Interviewer: The target is a winged helix-turn-helix domain-containing protein from Bacteroidales, possibly just one domain of it: MVTFDGITQNLSARQTDILVLLAQSIGQLVPRDEILDTVWGNSSYANSMSLNVQITYLRHILALDTTVKIISIKKKGYILQITS

The starting binder is a nanobody: QVQLVESGGGLVQAGGSLRLSCAVSGRTISDNFIGWFRQAPGKEREFVATILWILGLALYADSVKGRFTISRDTAKNMVFLQMNSLKIEDTALYYCAVSRRNTKVPVYTEEAYAYWGQGTQVTVSS

Predicted complex (target, then binder):
């Protein structure tokens, strides 16, 4: 837990907003366009590529805690899942 | 049932610090947000900060960013709000609250929260 608190303190504002949005619907698909619109305000190509980069970073951070994962649903969006 | 008991409120001079505590009891809250809201006399209750229990992921209102820190102690089932650089406008009754699972609404809204404490008063004097 201390490790994640340190990671949370190191997250950018955008990384935090993405993860909060996913955590509002744990176990459920959050569409890619919804994330882009909510966090960036639009779904431009540049913002779409930035989302990919941010998800990769978030996955690396979350790998320190095996109970939580981000699952990609190809071409659709992401799921924040809690594993028991 | 989830029960919430806030403590740590009091009188403090502007520029000072205060730490609020929220003891959470009842059922498992691992995928819930636990948040702080505040209400000044004659005003609507407003969001202050929230933390996702399982990840320790925190979100803050713009008015408190950099001055307030939310944290939790999983061993004691407690959430804390460390309030630094307090201003007169921080004077309010501070409530602890626990969200629904899968809120489906933004966690900075009152609608996301199902259980509320009775509040602890924070008074900031000049």
């Amino acid at each position: 837990m201390v490790t994640f608190d340190g990671i949370t303190q190191n997250l950018s504002a955008r990384q935090t907003d993405i993860l909060v949005l996913l955590a509002q619907s744990i176990g459920q698909l959050v569409p890619r366009d919804e994330i882009l619109d909510t966090v960036w305000g639009n779904s431009s190509y540049a913002n779409s590529m930035s989302l990919n980069v941010q998800i990769t970073y978030l996955r690396h951070i979350l790998a320190l805690d095996t109970t939580v994962k981000i699952i990609s649903i190809k071409k659709k969006g992401y799921i924040l899942q809690i594993t028991s | 049932q989830v029960q919430l008991v806030e403590s740590g409120g009091g009188l403090v001079q502007a520029g000072g610090s205060l730490r609020l505590s929220c003891a959470v009891s009842g059922r498992t809250i691992s995928d819930n947000f636990i948040g702080w809201f505040r209400q000044a006399p004659g005003k609507e209750r407003e969001f202050v900060a929230t933390i996702l229990w399982i990840l320790g992921l925190a979100l803050y209102a713009d008015s408190v960013k950099g001055r307030f820190t939310i944290s939790r102690d999983t061993a004691k089932n407690m959430v804390f709000l460390q309030m630094n650089s307090l201003k007169i406008e921080d004077t309010a009754l501070y409530y602890c609250a626990v969200s629904r699972r899968n809120t489906k609404v933004p966690v900075y809204t009152e609608e996301a929260y199902a259980y509320w404490g009775q509040g602890t008063q924070v008074t900031v004097s000049s």

With residues numbered sequentially along each chain, how does it sit?

Designer: In CDR1, D31 rests on the target's loop residue I26, and F33 on helical A23. In CDR2, I54 meets the target's strand residues V68 and I82, L55 meets F4, L62 and V68, and L57 covers helical L19 and V20. CDR3 holds the target's Q24 to I26 stretch through N102, T103 and V107. These structures and all binding outcomes are computed, not measured.

Interviewer: Binder G56, in CDR2, has no steady target contact. Characterise the predicted effect of G56T.

Designer: Predicted binding suffers. Threonine only grazes the target's M1, V2 and T3. The loop may need glycine's backbone freedom.

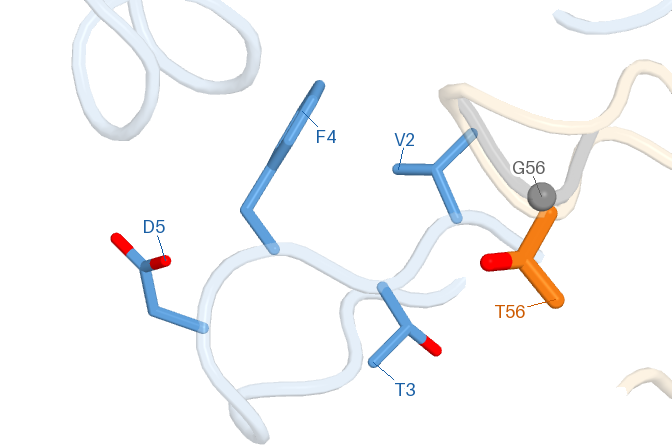
G56T beside target V2, T3, F4 and D5, with the old side chain gray, the new one orange and target residues blue. Each close-up shows one of several predicted models, with close polar atoms joined by dashes; a bond that most other predictions lack is treated as absent in the text.

Interviewer: Binder T103 makes a backbone-to-backbone hydrogen bond with target Q24. Would T103F be a stronger or weaker candidate?

Designer: Stronger, the predictions suggest, so it becomes the best design so far. F103 keeps that bond, adds another through its backbone and packs against Q24. Binder N102 shifts from S25 and I26 to Q24, and K104 gains a salt bridge with target E34. The ring probably gives glutamine a broad surface to lie against.

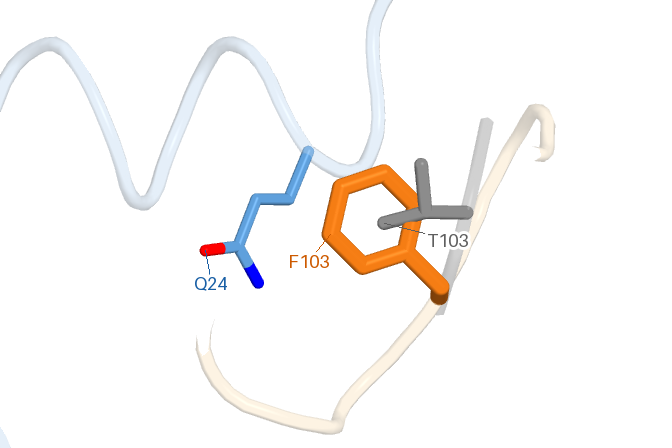
T103F with target Q24.

Interviewer: Binder L57 now touches target V2, L19 and V20, while F103 holds Q24. Does L57F with F103T compromise predicted binding?

Designer: Yes, severely. F57 adds target T16, but T103 stops packing on Q24 and the E34 salt bridge goes. Undoing the earlier gain probably contributes, though the two edits can't be separated here.

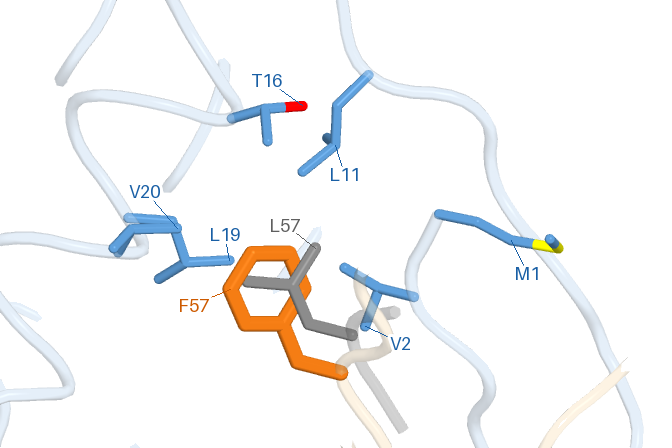
L57F, one of the paired edits, near target V2, T16, L19 and V20.

Interviewer: Binder D31 rests on target I26. True or false: D31E would outperform the best design so far.

Designer: True, it is predicted to bind better, and we keep it. E31 touches both I26 and I82, while binder N102 switches to hydrogen bonds with target S25 and Q28. The extra methylene may improve reach across those greasy side chains without changing the charge.

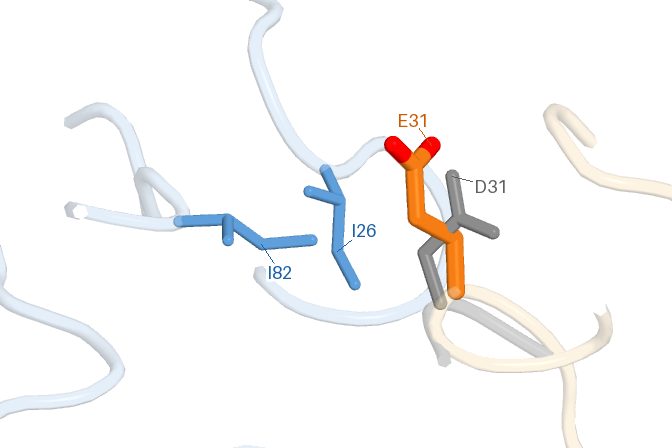
D31E with target I26 and I82.

Interviewer: Binder L55 packs against target F4, L19, L62 and V68, and its backbone bonds to T3. I wonder whether L55K makes a weaker binder.

Designer: Yes, weaker in the prediction, so leucine stays. K55 forms salt bridges with target D5 and D65, hydrogen-bonds to T67 and packs against F4, D5, V68 and I82. But it gives up T3, L19 and L62, and binder F33 and L52 lose helix contacts. Here the polar gains apparently don't repay those losses.

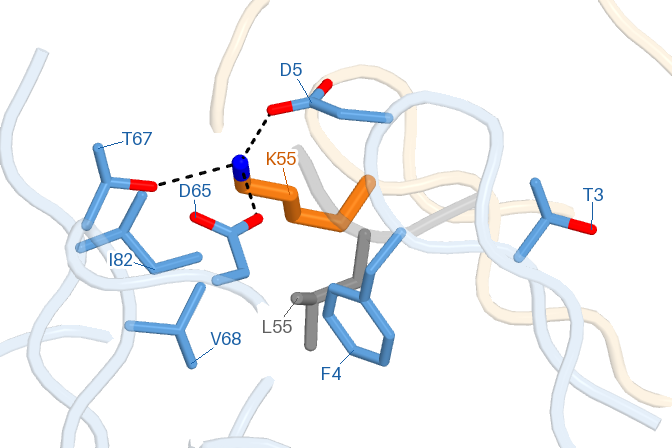
L55K among target F4, D5, D65, T67, V68 and I82.

Interviewer: Binder R101, in CDR3, only brushes target Q24 and S25. Does the R101K variant bind less well?

Designer: No, it's predicted to bind about as well, and we leave arginine. Lysine just brushes Q24, and neighbouring N102 loses its bonds to S25 and Q28. Either positive side chain seems acceptable at this fringe.

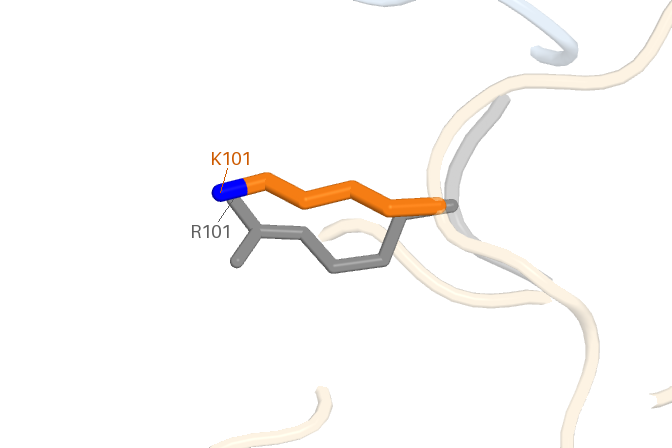
R101K, with no target residue close enough to be drawn.

Interviewer: Binder N102 hydrogen-bonds to target S25 and Q28. Characterise the effect of N102T.

Designer: Predicted binding is essentially unaltered, so N102 remains. Threonine keeps a bond to Q28 and packs against S25. Its hydroxyl can probably cover much of the amide's role.

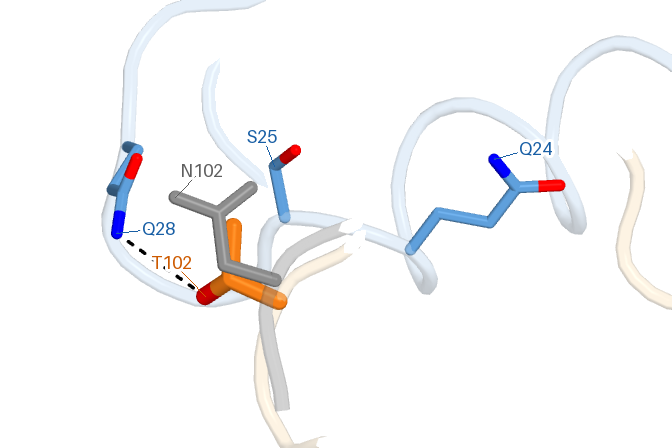
N102T with target Q24, S25 and Q28.

Interviewer: Binder L59, in CDR2, leans on target V20. Is L59V a stronger or weaker candidate?

Designer: Neither; it seems equivalent in the predictions and isn't kept. The shorter valine only skims T16 and V20, while binder R72 gains a bond to the target's T3 backbone. Leucine's contact may be minor, or the changes may cancel.

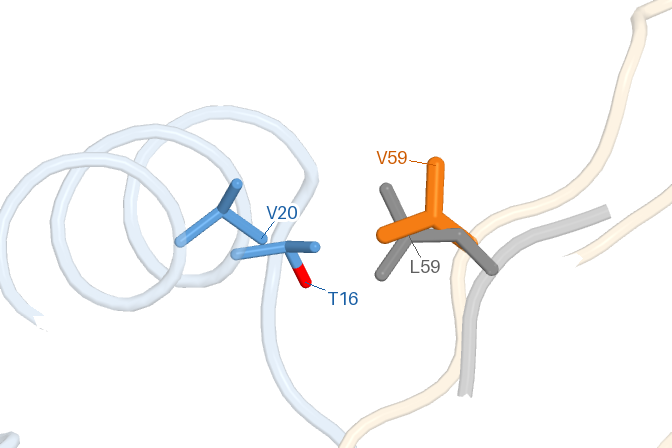
L59V with target T16 and V20.

Interviewer: Binder I54 now sits against target T67 and V68. Does I54T compromise binding?

Designer: Yes, by prediction it does. Threonine packs on I82 instead, and binder E31 and F33 lose I82 and V20 respectively. A smaller, more polar side chain probably covers this hydrophobic patch less well.

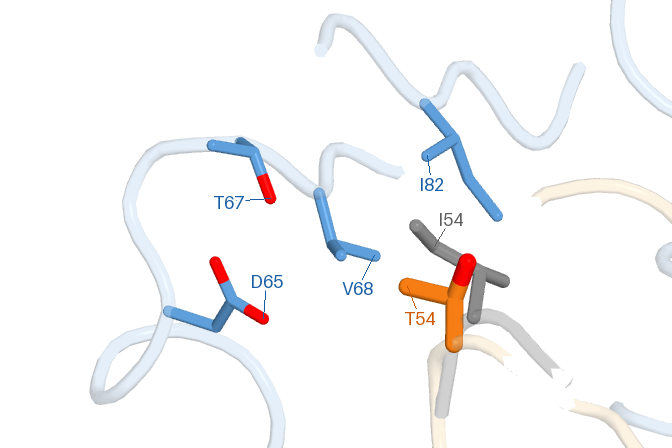
I54T near target D65, T67, V68 and I82.

Interviewer: Binder L55 still touches target T3, F4, L19, L62 and V68, and L57 touches V2, L19 and V20. True or false: L55K with L57M would outperform the best design so far.

Designer: True, the pair is predicted to do better, and both edits carry forward. K55 packs against F4, V68 and I82, forms a salt bridge with D65 and hydrogen-bonds to T67. M57 lies against F4, T8 and L19, and binder A58 gains a backbone bond to target D5. Since L55K alone fared worse, flexible methionine may supply the packing that lets lysine pay off. No variant shows L57M by itself.

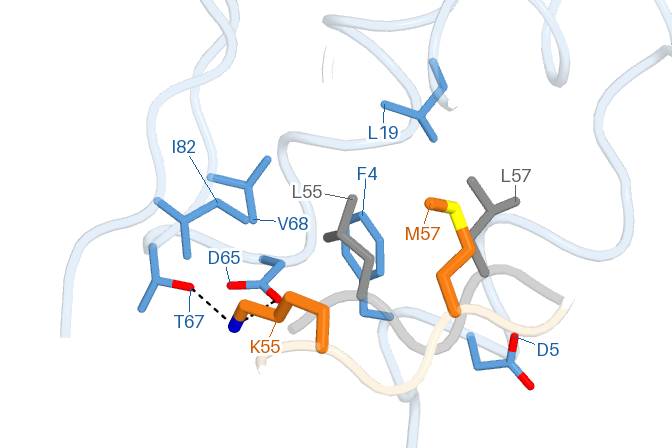
L55K and L57M among target F4, D5, L19, D65, T67, V68 and I82.

Interviewer: Binder F33 packs on target A23 and Q24, and F103 packs on and bonds to Q24. Might F33L with F103E make a weaker binder?

Designer: Yes, far weaker by prediction. The variant has no reliable modelled placement, so its contacts are unknown. Removing both rings around Q24 is a plausible cause, but neither edit can be singled out.

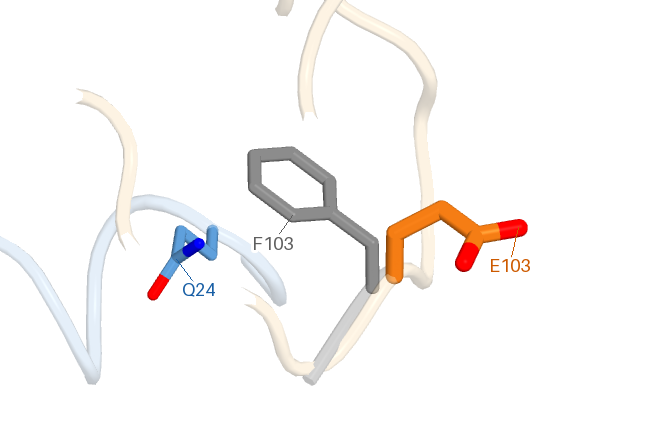
F103E, one of the paired edits, with target Q24.

Interviewer: Binder K104 packs against target E34 and forms a salt bridge with it. Does the K104Y variant bind less well?

Designer: No, about as well in the predictions, and lysine stays. Tyrosine spreads over target V30, P31 and E34, and its backbone bonds to T38. Broader packing seems to substitute for the charge pair.

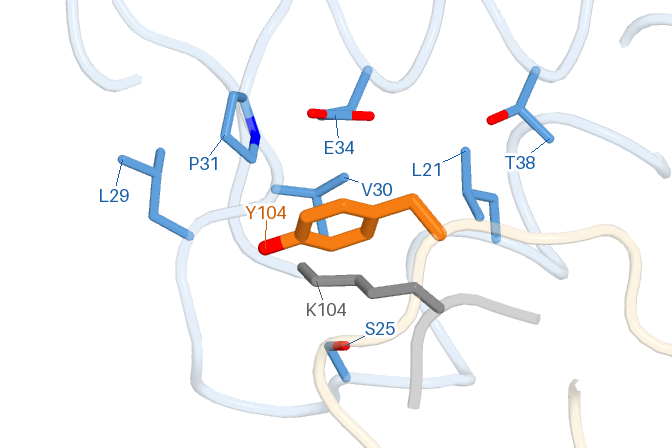
K104Y near target V30, P31, E34 and T38.

Interviewer: Binder A58 bonds through its backbone to target D5. Characterise the effect of A58N.

Designer: Predicted binding suffers badly. The D5 bond disappears and asparagine only grazes target M1. Binder M57 trades T8 for V2, and L59 leaves V20. The larger polar side chain probably displaces this stretch of CDR2, so even a backbone contact can depend on the side chain.

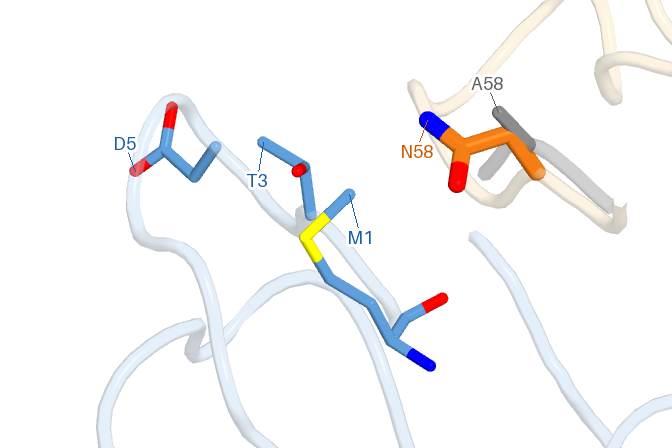
A58N with target M1, T3 and D5.

Interviewer: Binder E31 rests on target I26, and F103 holds Q24. Is E31A with F103S a stronger or weaker candidate?

Designer: Weaker, the predictions say. A31 still touches I26, but S103 hardly reaches Q24 or S25. Binder V107's bond to Q24 and K104's salt bridge also go. That points toward the missing ring, although E31A may contribute.

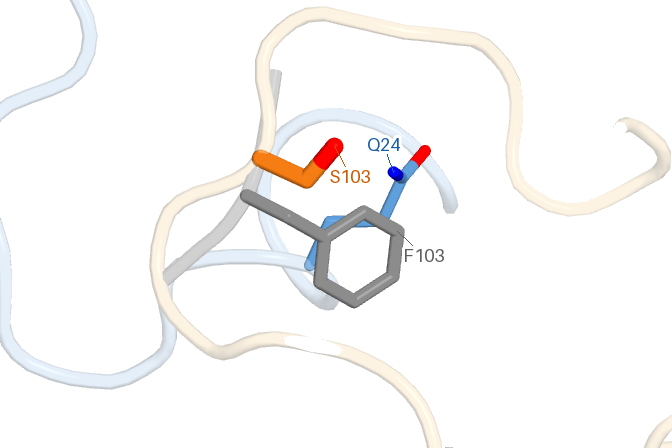
F103S, one of the paired edits, with target Q24.

Interviewer: Binder F33 lies against target A23 and Q24. Does F33Y compromise binding?

Designer: Yes, predicted binding falls. Tyrosine keeps that packing and adds a hydrogen bond to the target's V20 backbone, but binder L52 loses I26 and K55 loses V68. Accommodating the hydroxyl may nudge CDR2 out of place.

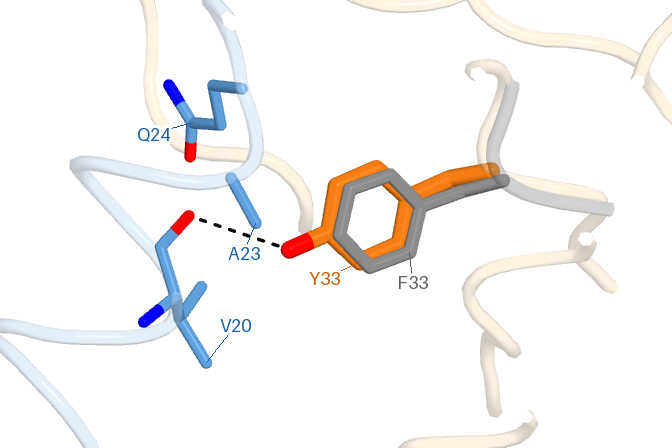
F33Y with target V20, A23 and Q24.

Interviewer: Binder N102 now makes a backbone-to-backbone bond with target Q24. True or false: N102S would outperform the best design so far.

Designer: False, the two are predicted to roughly tie, so we retain asparagine. Serine bonds to target S25 and Q28 instead. As with threonine, a small polar residue seems sufficient beside this loop.

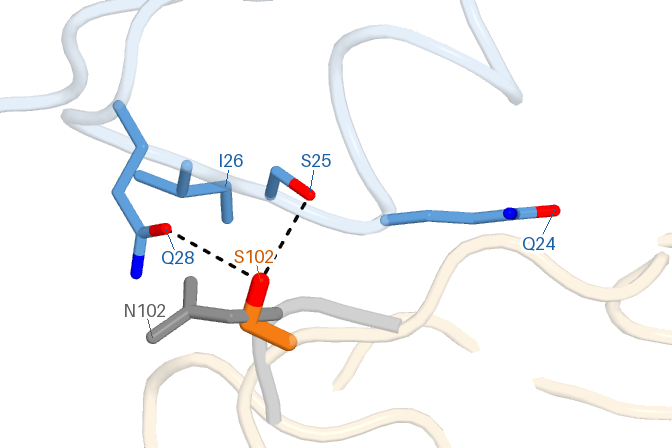
N102S with target Q24, S25, I26 and Q28.

Interviewer: Binder F103 still packs on target Q24 and bonds to it through the backbone. I wonder whether F103T alone makes a weaker binder.

Designer: Yes, a weaker one by prediction. Threonine keeps some packing and a backbone bond to Q24, but loses the backbone-to-backbone bond, and binder V107 leaves target V20. This isolates the position again and suggests that the ring helps seat CDR3.

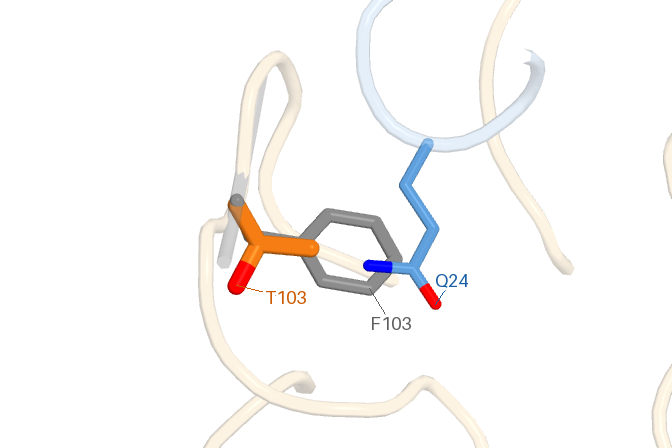
F103T with target Q24.

Interviewer: Which design comes out best overall?

Designer: The one carrying D31E, L55K, L57M and T103F. It has a confidently modelled interface and is predicted to bind far better than the start: QVQLVESGGGLVQAGGSLRLSCAVSGRTISENFIGWFRQAPGKEREFVATILWIKGMALYADSVKGRFTISRDTAKNMVFLQMNSLKIEDTALYYCAVSRRNFKVPVYTEEAYAYWGQGTQVTVSS

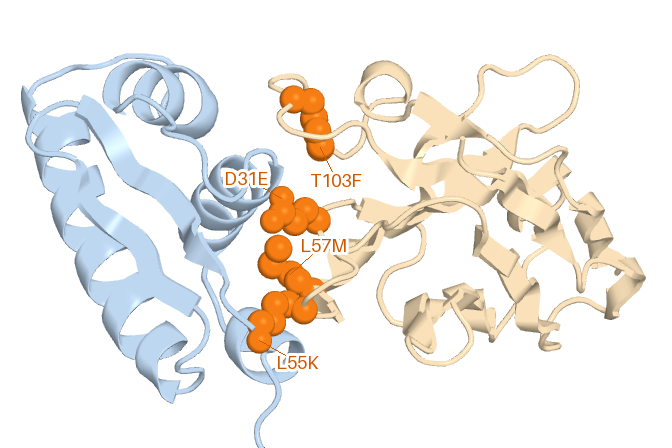
The whole final complex, with the target pale blue, the binder pale orange and side chains that differ from the start as orange spheres.

Interviewer: So what does this target want from a binder?

Designer: The predictions favor a close hold on target Q24, with phenylalanines at binder positions 33 and 103 and backbone hydrogen bonds from CDR3. Beside target I26, they prefer glutamate to aspartate at binder position 31.

In CDR2, they favor hydrophobic I54 by the target's strands, and K55 reaching D65 and T67 when paired with M57 against F4, T8 and L19. Small residues suit binder positions 56 and 58, with A58's backbone meeting target D5.

The edges look more tolerant: the binder accepts leucine or valine at 59, arginine or lysine at 101, asparagine, threonine or serine at 102, and lysine or tyrosine at 104. The predictions argue against small polar residues at 54 or 103, threonine at 56, asparagine at 58, tyrosine at 33, and K55 while leucine remains at 57. An added hydrogen bond or salt bridge seems not to be enough when the surrounding packing suffers.